# Binding a strand edge and a helical face on a peptidase A2 domain

The peptidase A2 domain-containing protein from Eubacteriales poses a mixed chemical problem: a binder must satisfy the backbone hydrogen bonds of a strand edge and cover a greasy helical face, with charged residues bordering both. The starting minibinder has 63 residues and offers two helices and a short strand.

Target sequence: MSKILSMQLSNKSTKPVFTTITPANKQIKCLFDTGADMPVWCGSEGLLKIVFPKVELMNKKFLLGGFGRKAEIVDVYKIPEFIIKNEEDILTFQNLYIASSFDRNFGCDLILSATMFSHMDYSILNRMGNSSRLRIEYDRDVYYTQMILNQQRTGVVERIYSFASETEETMNDNI

Starting binder: MTEEERDALIEEGGQALIRLIEYYLGPGASYSIAFDLTAVDPEDLRAIIRASEEMEERERRRR

Computed backbone of the complex, before any changes:
Amino acid sequence: MSKILSMQLSNKSTKPVFTTITPANKQIKCLFDTGADMPVWCGSEGLLKIVFPKVELMNKKFLLGGFGRKAEIVDVYKIPEFIIKNEEDILTFQNLYIASSFDRNFGCDLILSATMFSHMDYSILNRMGNSSRLRIEYDRDVYYTQMILNQQRTGVVERIYSFASETEETMNDNI
Amino acid sequence: MTEEERDALIEEGGQALIRLIEYYLGPGASYSIAFDLTAVDPEDLRAIIRASEEMEERERRRR
């Protein structure tokens, strides 16, 4: 049975930002970002642990770039349970893997990537005179996520590998 | 390889990859990446590091 979650978007941002309540009963601001390759925590590490007290640091390092910023090496955390809810409906993600990019000033606490919603229909509805909404159509109460392996996600990394491995014209006369 | 040696290699390889990406795309280029460094074979990390060192040496000689 298909369900619809409709989240009111902030009128204080040009980006699709909405508020949700976590399982620990903490309020956070989420940015829905179709250009993000994985979810990103933008607040402090201290706030992350307060908002998600069961969050786990993974033994993983990612190269994270974009968001108008230089690439950086970041840690990965697992949030055992993340929810998006309004008064009527709840959408639950189990084992949400996020990159930590602490203290980024994006006007939100958590960036949500389109990869979280890859099996769902979603739209941004711009409404005259009131507020825009993020609409998510889903068919399960709980979604289990897995860490995304993106070794081939960007062509630039593949091209760098090819250069590092095969470009040896400097070997012979590179003096 | 110890876990400590692996962590150091990942850090060095990741920094080298950042430099190579910015060199080939140019400063201020817009790009998006989320790339699992921990999943990269050590030999590939070493190759990336060598490529970064070679790039930096070429740039130094041109100046």

All structures and binding effects here are computed, not measured. Each mutant is compared with the baseline, the best design so far. Substitutions are always in the binder, and the residues they touch belong to the target.

## The first helix and the strand

Is binding lower or higher after changing glutamate 11 to arginine and phenylalanine 35 to tyrosine? Glu11 grazes target Ile73, while Phe35 pairs its backbone with Leu63 and packs against Gln151, Val157 and Tyr161.

Prediction: Higher, and this mutant becomes the baseline. Tyr35 keeps the pairing, touches Asn150, Thr154 and Val157, and hydrogen-bonds to target Tyr161. That bond may explain the gain, since Arg11 sits near the like charge of Lys61.

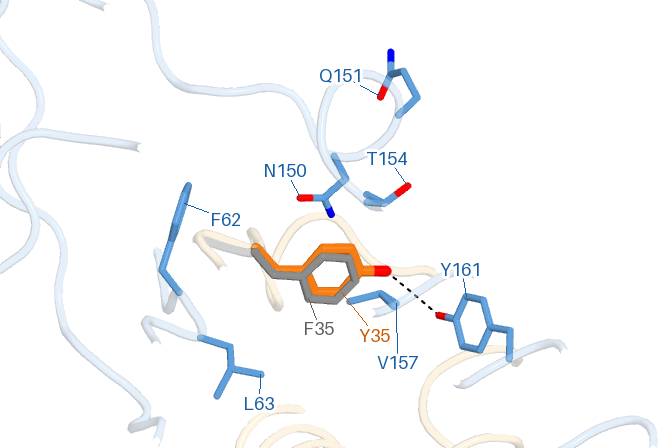
Phenylalanine 35 to tyrosine near target Leu63, Val157 and Tyr161, with the old side chain gray, the new one orange and target residues blue. Each close-up shows one of several predicted models, with close polar atoms joined by dashes; some don't hold up in repeat predictions, and the text doesn't count them.

How does target engagement respond to changing leucine 17 to glutamine and glutamate 54 to aspartate? Leu17 lies against target Leu63 and Ile160; Glu54 only brushes Thr167.

Prediction: Probably much weaker engagement. Gln17 retains only Leu63, and Asp54 finds no steady partner. A polar amide likely suits this hydrocarbon patch poorly.

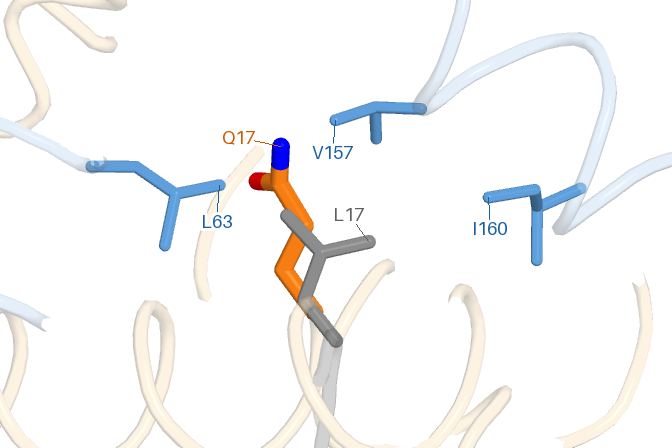
Leucine 17 to glutamine, with target Leu63, Val157 and Ile160.

Good or bad for binding: glutamate 22 to histidine with tyrosine 31 to phenylalanine? Glu22 forms a salt bridge with target Lys70, and Tyr31 rests on Ala71.

Prediction: Very bad. His22 touches Lys70 without the salt bridge, and Phe31 moves to Gly65. Losing the charge pair or the hydroxyl could be responsible.

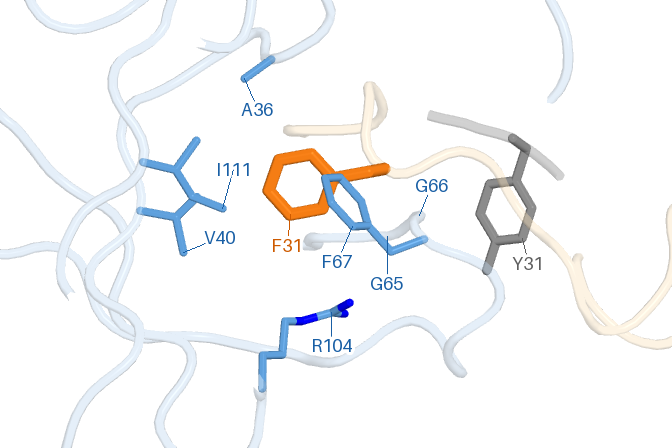
Tyrosine 31 to phenylalanine near target Gly65, Gly66 and Phe67, with the old binder overlaid on the new pose.

## The strand and the loop after it

What does changing aspartate 36 to methionine and alanine 39 to serine do to the strength of the complex? Asp36 packs on target Lys60 and Phe62, salt-bridges to Lys60 and hydrogen-bonds through its backbone to Asn150. Ala39 skims Lys60 and Asn150.

Prediction: Weakens it greatly. Met36 keeps Phe62 and Asn150 and reaches Met147, while Ser39 adds little. The lost salt bridge is a likely cost, as is the lost backbone bond from binder Thr38 to target Lys61.

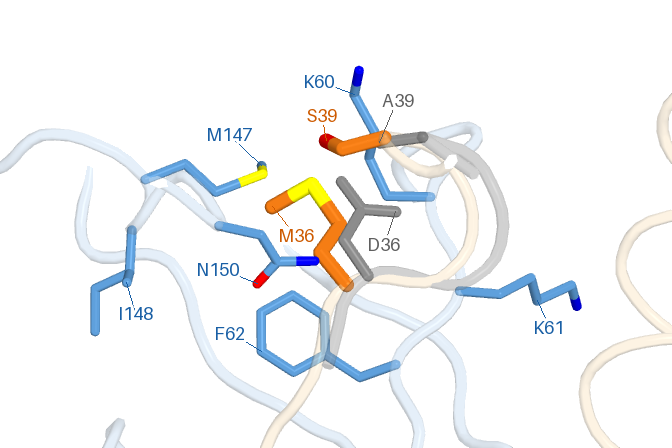
Aspartate 36 to methionine and alanine 39 to serine, with target Lys60, Phe62, Met147 and Asn150.

Is binding lower or higher after changing isoleucine 21 to methionine and threonine 38 to arginine? Ile21 covers target Val156 and Ile160. Thr38 touches Lys60 and hydrogen-bonds to the Lys61 backbone through both its own backbone and its side chain.

Prediction: Far lower. Met21 keeps both partners, but Arg38 touches only Asn59. The end of the strand pairing seems to come undone, perhaps helped by repulsion from the two target lysines.

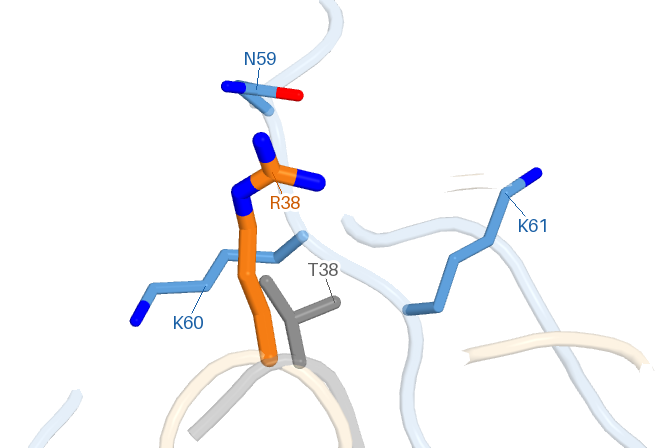
Threonine 38 to arginine, with target Asn59, Lys60 and Lys61.

What happens to engagement on changing tyrosine 35 to valine and glutamate 54 to isoleucine? Tyr35 bonds to target Leu63 and Tyr161 and packs on Asn150, Thr154 and Val157. Glu54 grazes Thr167.

Prediction: Probably much weaker engagement. Val35 keeps only the backbone bond, and Ile54 has no lasting contact. The binder shifts, pulling its Ile21 and Tyr24 off target Ile160. Valine appears too short to replace the ring.

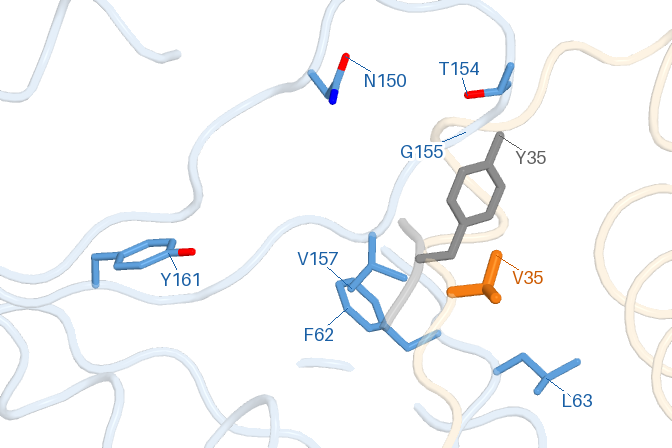
Tyrosine 35 to valine, with target Leu63, Thr154, Val157 and Tyr161.

Good or bad for binding: tyrosine 31 to phenylalanine with tyrosine 35 to valine? Tyr31 lies on target Ala71, and Tyr35 reaches from Leu63 to Val157 and Tyr161.

Prediction: Very bad. Phe31 keeps Ala71 and gains a backbone bond to Gly66. Val35 still pairs with Leu63 and touches Arg153, but loses the ring's contacts. The binder shifts again, which suggests that the ring helps seat it.

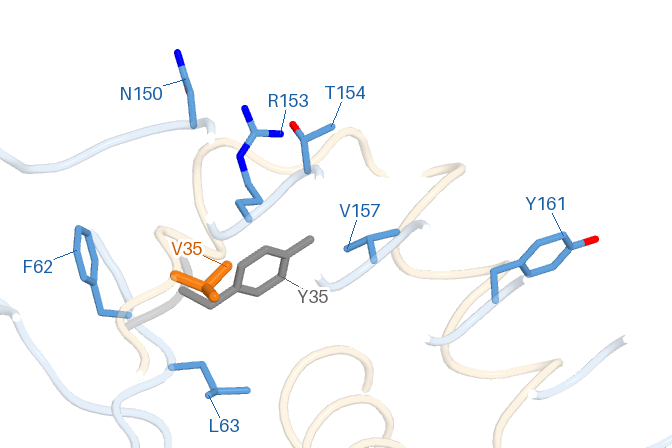
Tyrosine 35 to valine, with target Leu63, Arg153, Val157 and Tyr161.

## The helical face and the strand edge

What does changing glycine 14 to tyrosine and aspartate 36 to methionine do to the complex? Gly14 lies just within reach of target Leu63 and Ile73; Asp36 pairs with the charge of Lys60.

Prediction: Weakens it greatly. No reliable binding arrangement emerges, so new contacts cannot be read. A ring may not fit where glycine sits, and methionine cannot form the salt bridge.

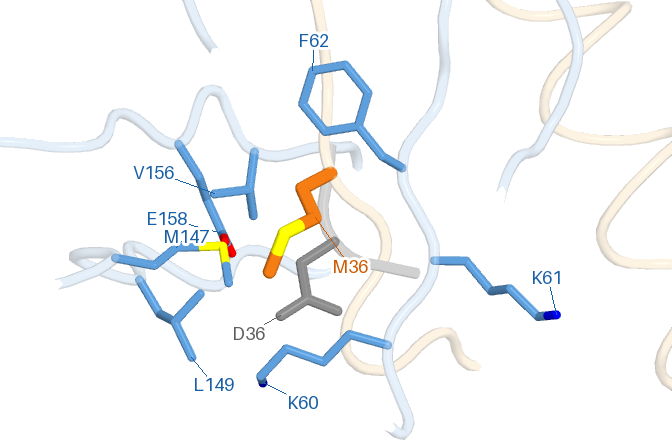
Aspartate 36 to methionine, with target Lys60, Lys61 and Phe62.

Is binding lower or higher after changing tyrosine 24 to serine and leucine 25 to glutamate? Tyr24 covers target Ile160 and Phe163, while Leu25 brushes Val156 and Arg159.

Prediction: Lower. Ser24 keeps only Phe163, and Glu25 forms a salt bridge with Arg159. An exposed charge pair may not repay the lost nonpolar cover.

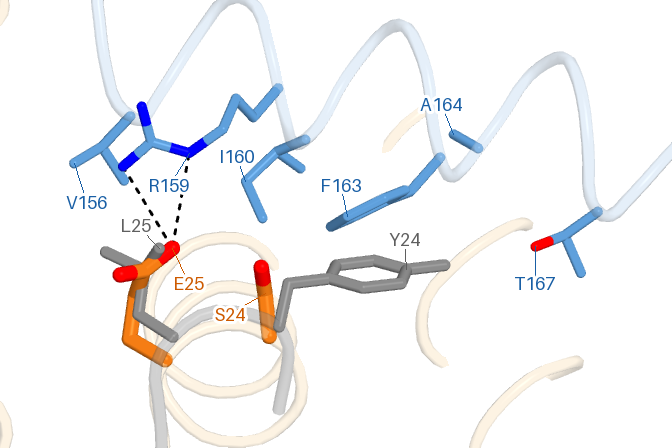
Tyrosine 24 to serine and leucine 25 to glutamate, with target Arg159, Ile160 and Phe163.

How does engagement respond to changing tyrosine 24 to alanine and tyrosine 35 to phenylalanine? Tyr24 sits on target Ile160 and Phe163, and Tyr35 hydrogen-bonds to Tyr161.

Prediction: Probably much weaker engagement. Ala24 makes no steady contact. Phe35 keeps Leu63 and Val157 but has no hydroxyl for Tyr161. Both losses plausibly contribute.

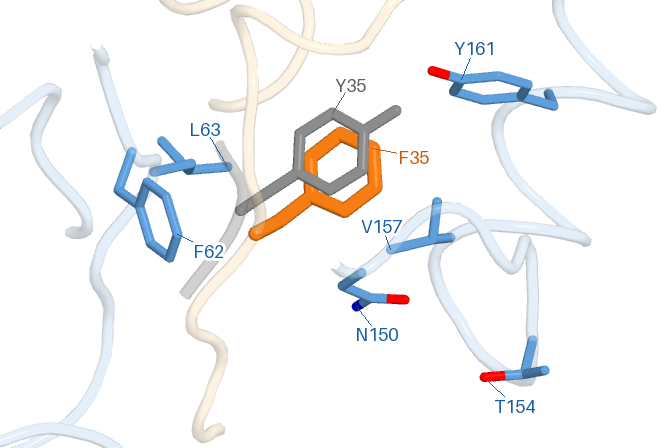
Tyrosine 35 to phenylalanine, with target Leu63, Val157 and Tyr161.

Good or bad for binding: serine 32 to glycine with glutamate 54 to lysine? Ser32 hydrogen-bonds to target Asp37, and Glu54 barely reaches Thr167.

Prediction: Very bad. Gly32 makes backbone bonds with Asp37 and Gly65, and Lys54 lies on Thr167 and Met171. However, binder Glu22, Tyr31 and Ile33 lose their packing on Lys70, Ala71 and Gly65, respectively. The contacts leave the size of the drop unexplained, though glycine may loosen the loop.

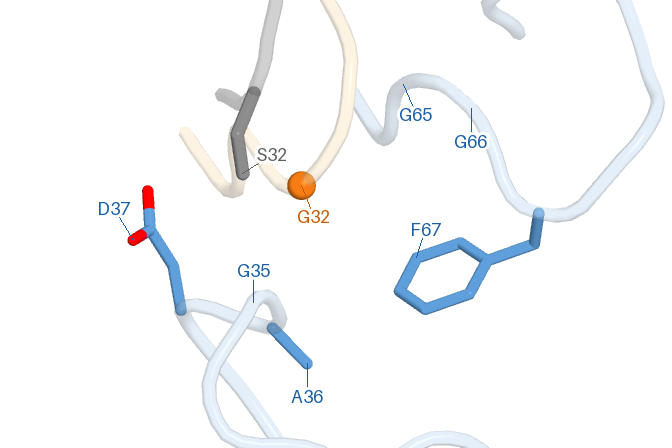
Serine 32 to glycine, with target Asp37, Gly65 and Gly66.

What does changing isoleucine 33 to tyrosine and threonine 38 to aspartate do to the complex? Ile33 packs on target Leu63, Gly65 and Val157 and pairs its backbone with Gly65. Thr38 touches Lys60 and grips the Lys61 backbone.

Prediction: Weakens it greatly. Tyr33 loses Val157, and Asp38 loses the backbone-to-backbone bond with Lys61. Binder Tyr31 and Ser32 also release target Ala71 and Asp37, so both ends of the strand appear disturbed.

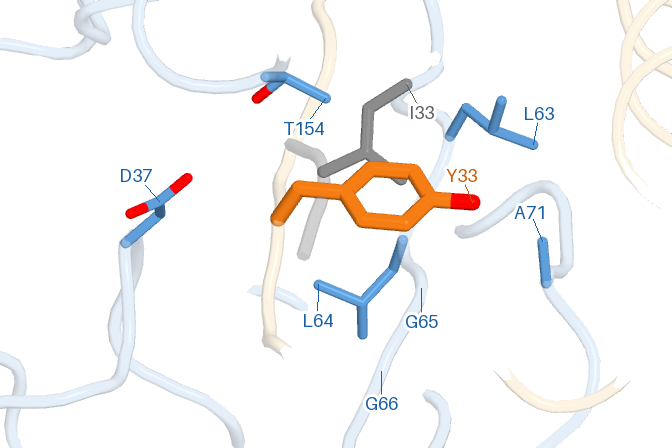
Isoleucine 33 to tyrosine, with target Asp37, Leu63, Gly65 and Ala71.

Is binding lower or higher after changing tyrosine 24 to arginine and isoleucine 33 to tyrosine? Tyr24 contacts target Ile160 and Phe163; Ile33 sits among Leu63, Gly65 and Val157.

Prediction: Far lower. Arg24 keeps both partners, though it brings charge to a nonpolar surface. Tyr33 trades Val157 for Val156, and binder Tyr31 and Ser32 again lose their holds. The repetition suggests that the ring crowds the preceding loop.

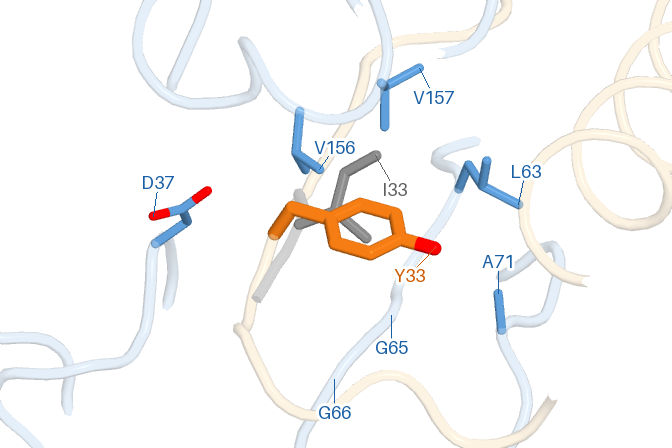
Isoleucine 33 to tyrosine, with target Leu63, Gly65, Val156 and Val157.

What happens to engagement on changing glycine 14 to methionine and aspartate 36 to glutamate? Gly14 grazes target Leu63 and Ile73, and Asp36 lies against Lys60 and Phe62.

Prediction: Probably much weaker engagement, with no dependable placement of the binder. Glutamate preserves the charge, so bulk at position 14 is a reasonable suspect, although the longer acid could also fit badly.

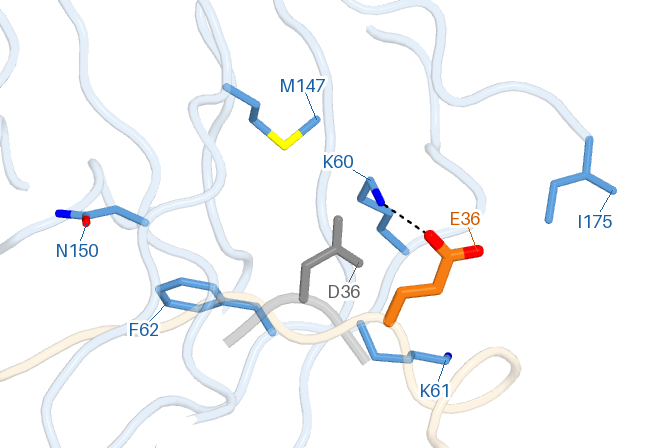
Aspartate 36 to glutamate, with target Lys60, Phe62 and Asn150.

## Side chains around the target's Leu63

Good or bad for binding: leucine 17 to methionine with alanine 34 to valine? Leu17 touches target Leu63 and Ile160, and Ala34 touches Met38.

Prediction: Good, and both substitutions enter the baseline. Met17 keeps the same partners, while Val34 packs on Asp37, Met38, Phe62 and Ile148. Valine favors strands and seems to fill space that alanine leaves empty, though methionine may also help. Elsewhere, binder Asp44 gains a salt bridge to target Arg153.

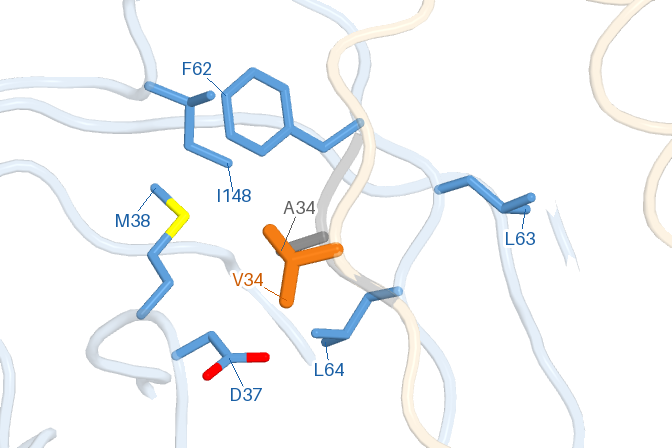
Alanine 34 to valine, with target Asp37, Met38, Phe62 and Ile148.

What does changing isoleucine 21 to glutamate and glutamate 22 to arginine do to the complex? Ile21 covers target Val156 and Ile160, and Glu22 rests against Lys70.

Prediction: Weakens it greatly, leaving no trustworthy model of the interface. Burying an acid against hydrocarbon and placing arginine beside lysine are both likely penalties.

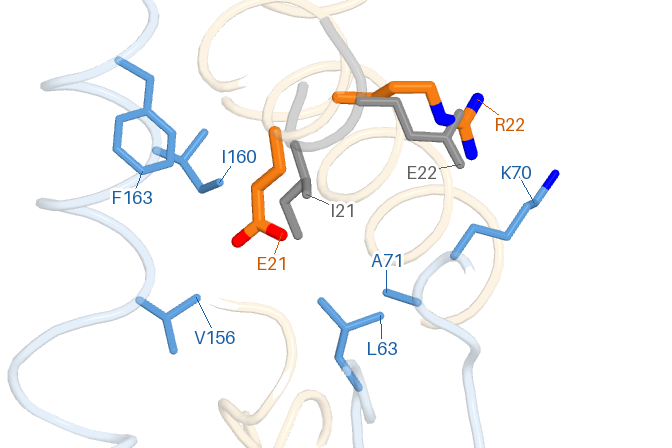
Isoleucine 21 to glutamate and glutamate 22 to arginine, with target Lys70, Val156 and Ile160.

Is binding lower or higher after changing valine 34 to alanine and tyrosine 35 to valine? Val34 contacts target Asp37, Met38, Phe62 and Ile148. Tyr35 pairs with Leu63, packs on Gln151 and Val157, and hydrogen-bonds to Tyr161.

Prediction: Lower. Ala34 retains only Asp37, and Val35 only its backbone bond. Binder Asp36 and Thr38 lose backbone bonds to Gln151 and Lys61, suggesting that the larger side chains help hold the strand in place.

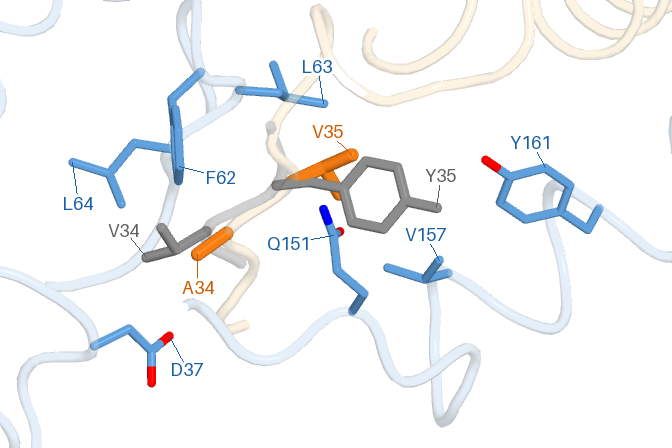
Tyrosine 35 to valine and valine 34 to alanine, with target Asp37, Phe62, Val157 and Tyr161.

## What this target wants

The best design carries glutamate 11 to arginine, leucine 17 to methionine, alanine 34 to valine and phenylalanine 35 to tyrosine. It is predicted to bind far better than the start, through a confidently modelled interface.

Final binder: MTEEERDALIREGGQAMIRLIEYYLGPGASYSIVYDLTAVDPEDLRAIIRASEEMEERERRRR

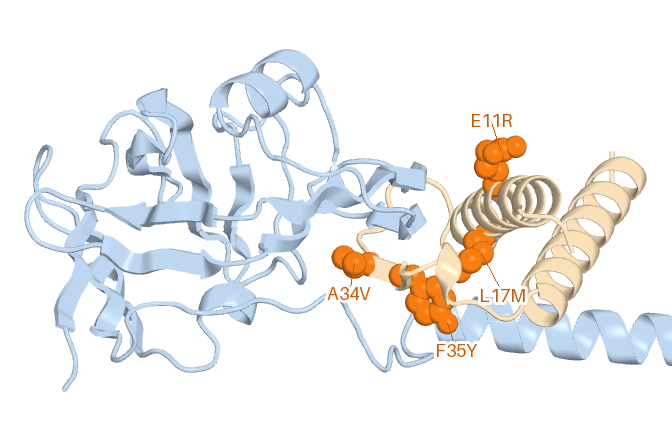
The final complex, with the target pale blue, the binder pale orange and the side chains that differ from the start as orange spheres.

Because substitutions come in pairs, each position's preference is an inference. The predictions favor a binder strand whose backbone pairs with target Lys61, Leu63 and Gly65. Along it, they favor compact, branched side chains at Ile33 and Val34, a ring with a hydroxyl at Tyr35 to reach target Tyr161, a short acid at Asp36 for target Lys60, and a small hydrogen-bonding residue at Thr38.

On the first helix, they favor nonpolar residues at 17 and 21 against target Leu63, Val156 and Ile160, glutamate at 22 near target Lys70, and tyrosine kept at 24. The second helix adds cover over target Tyr161 and Phe163.

The predictions argue against bulk at binder position 14, polar side chains at 17 or 21, a ring at 33, a small residue at 35 and charge at 38. New contacts at the rim do not appear to make up for disturbing the strand or its neighboring hydrophobic packing.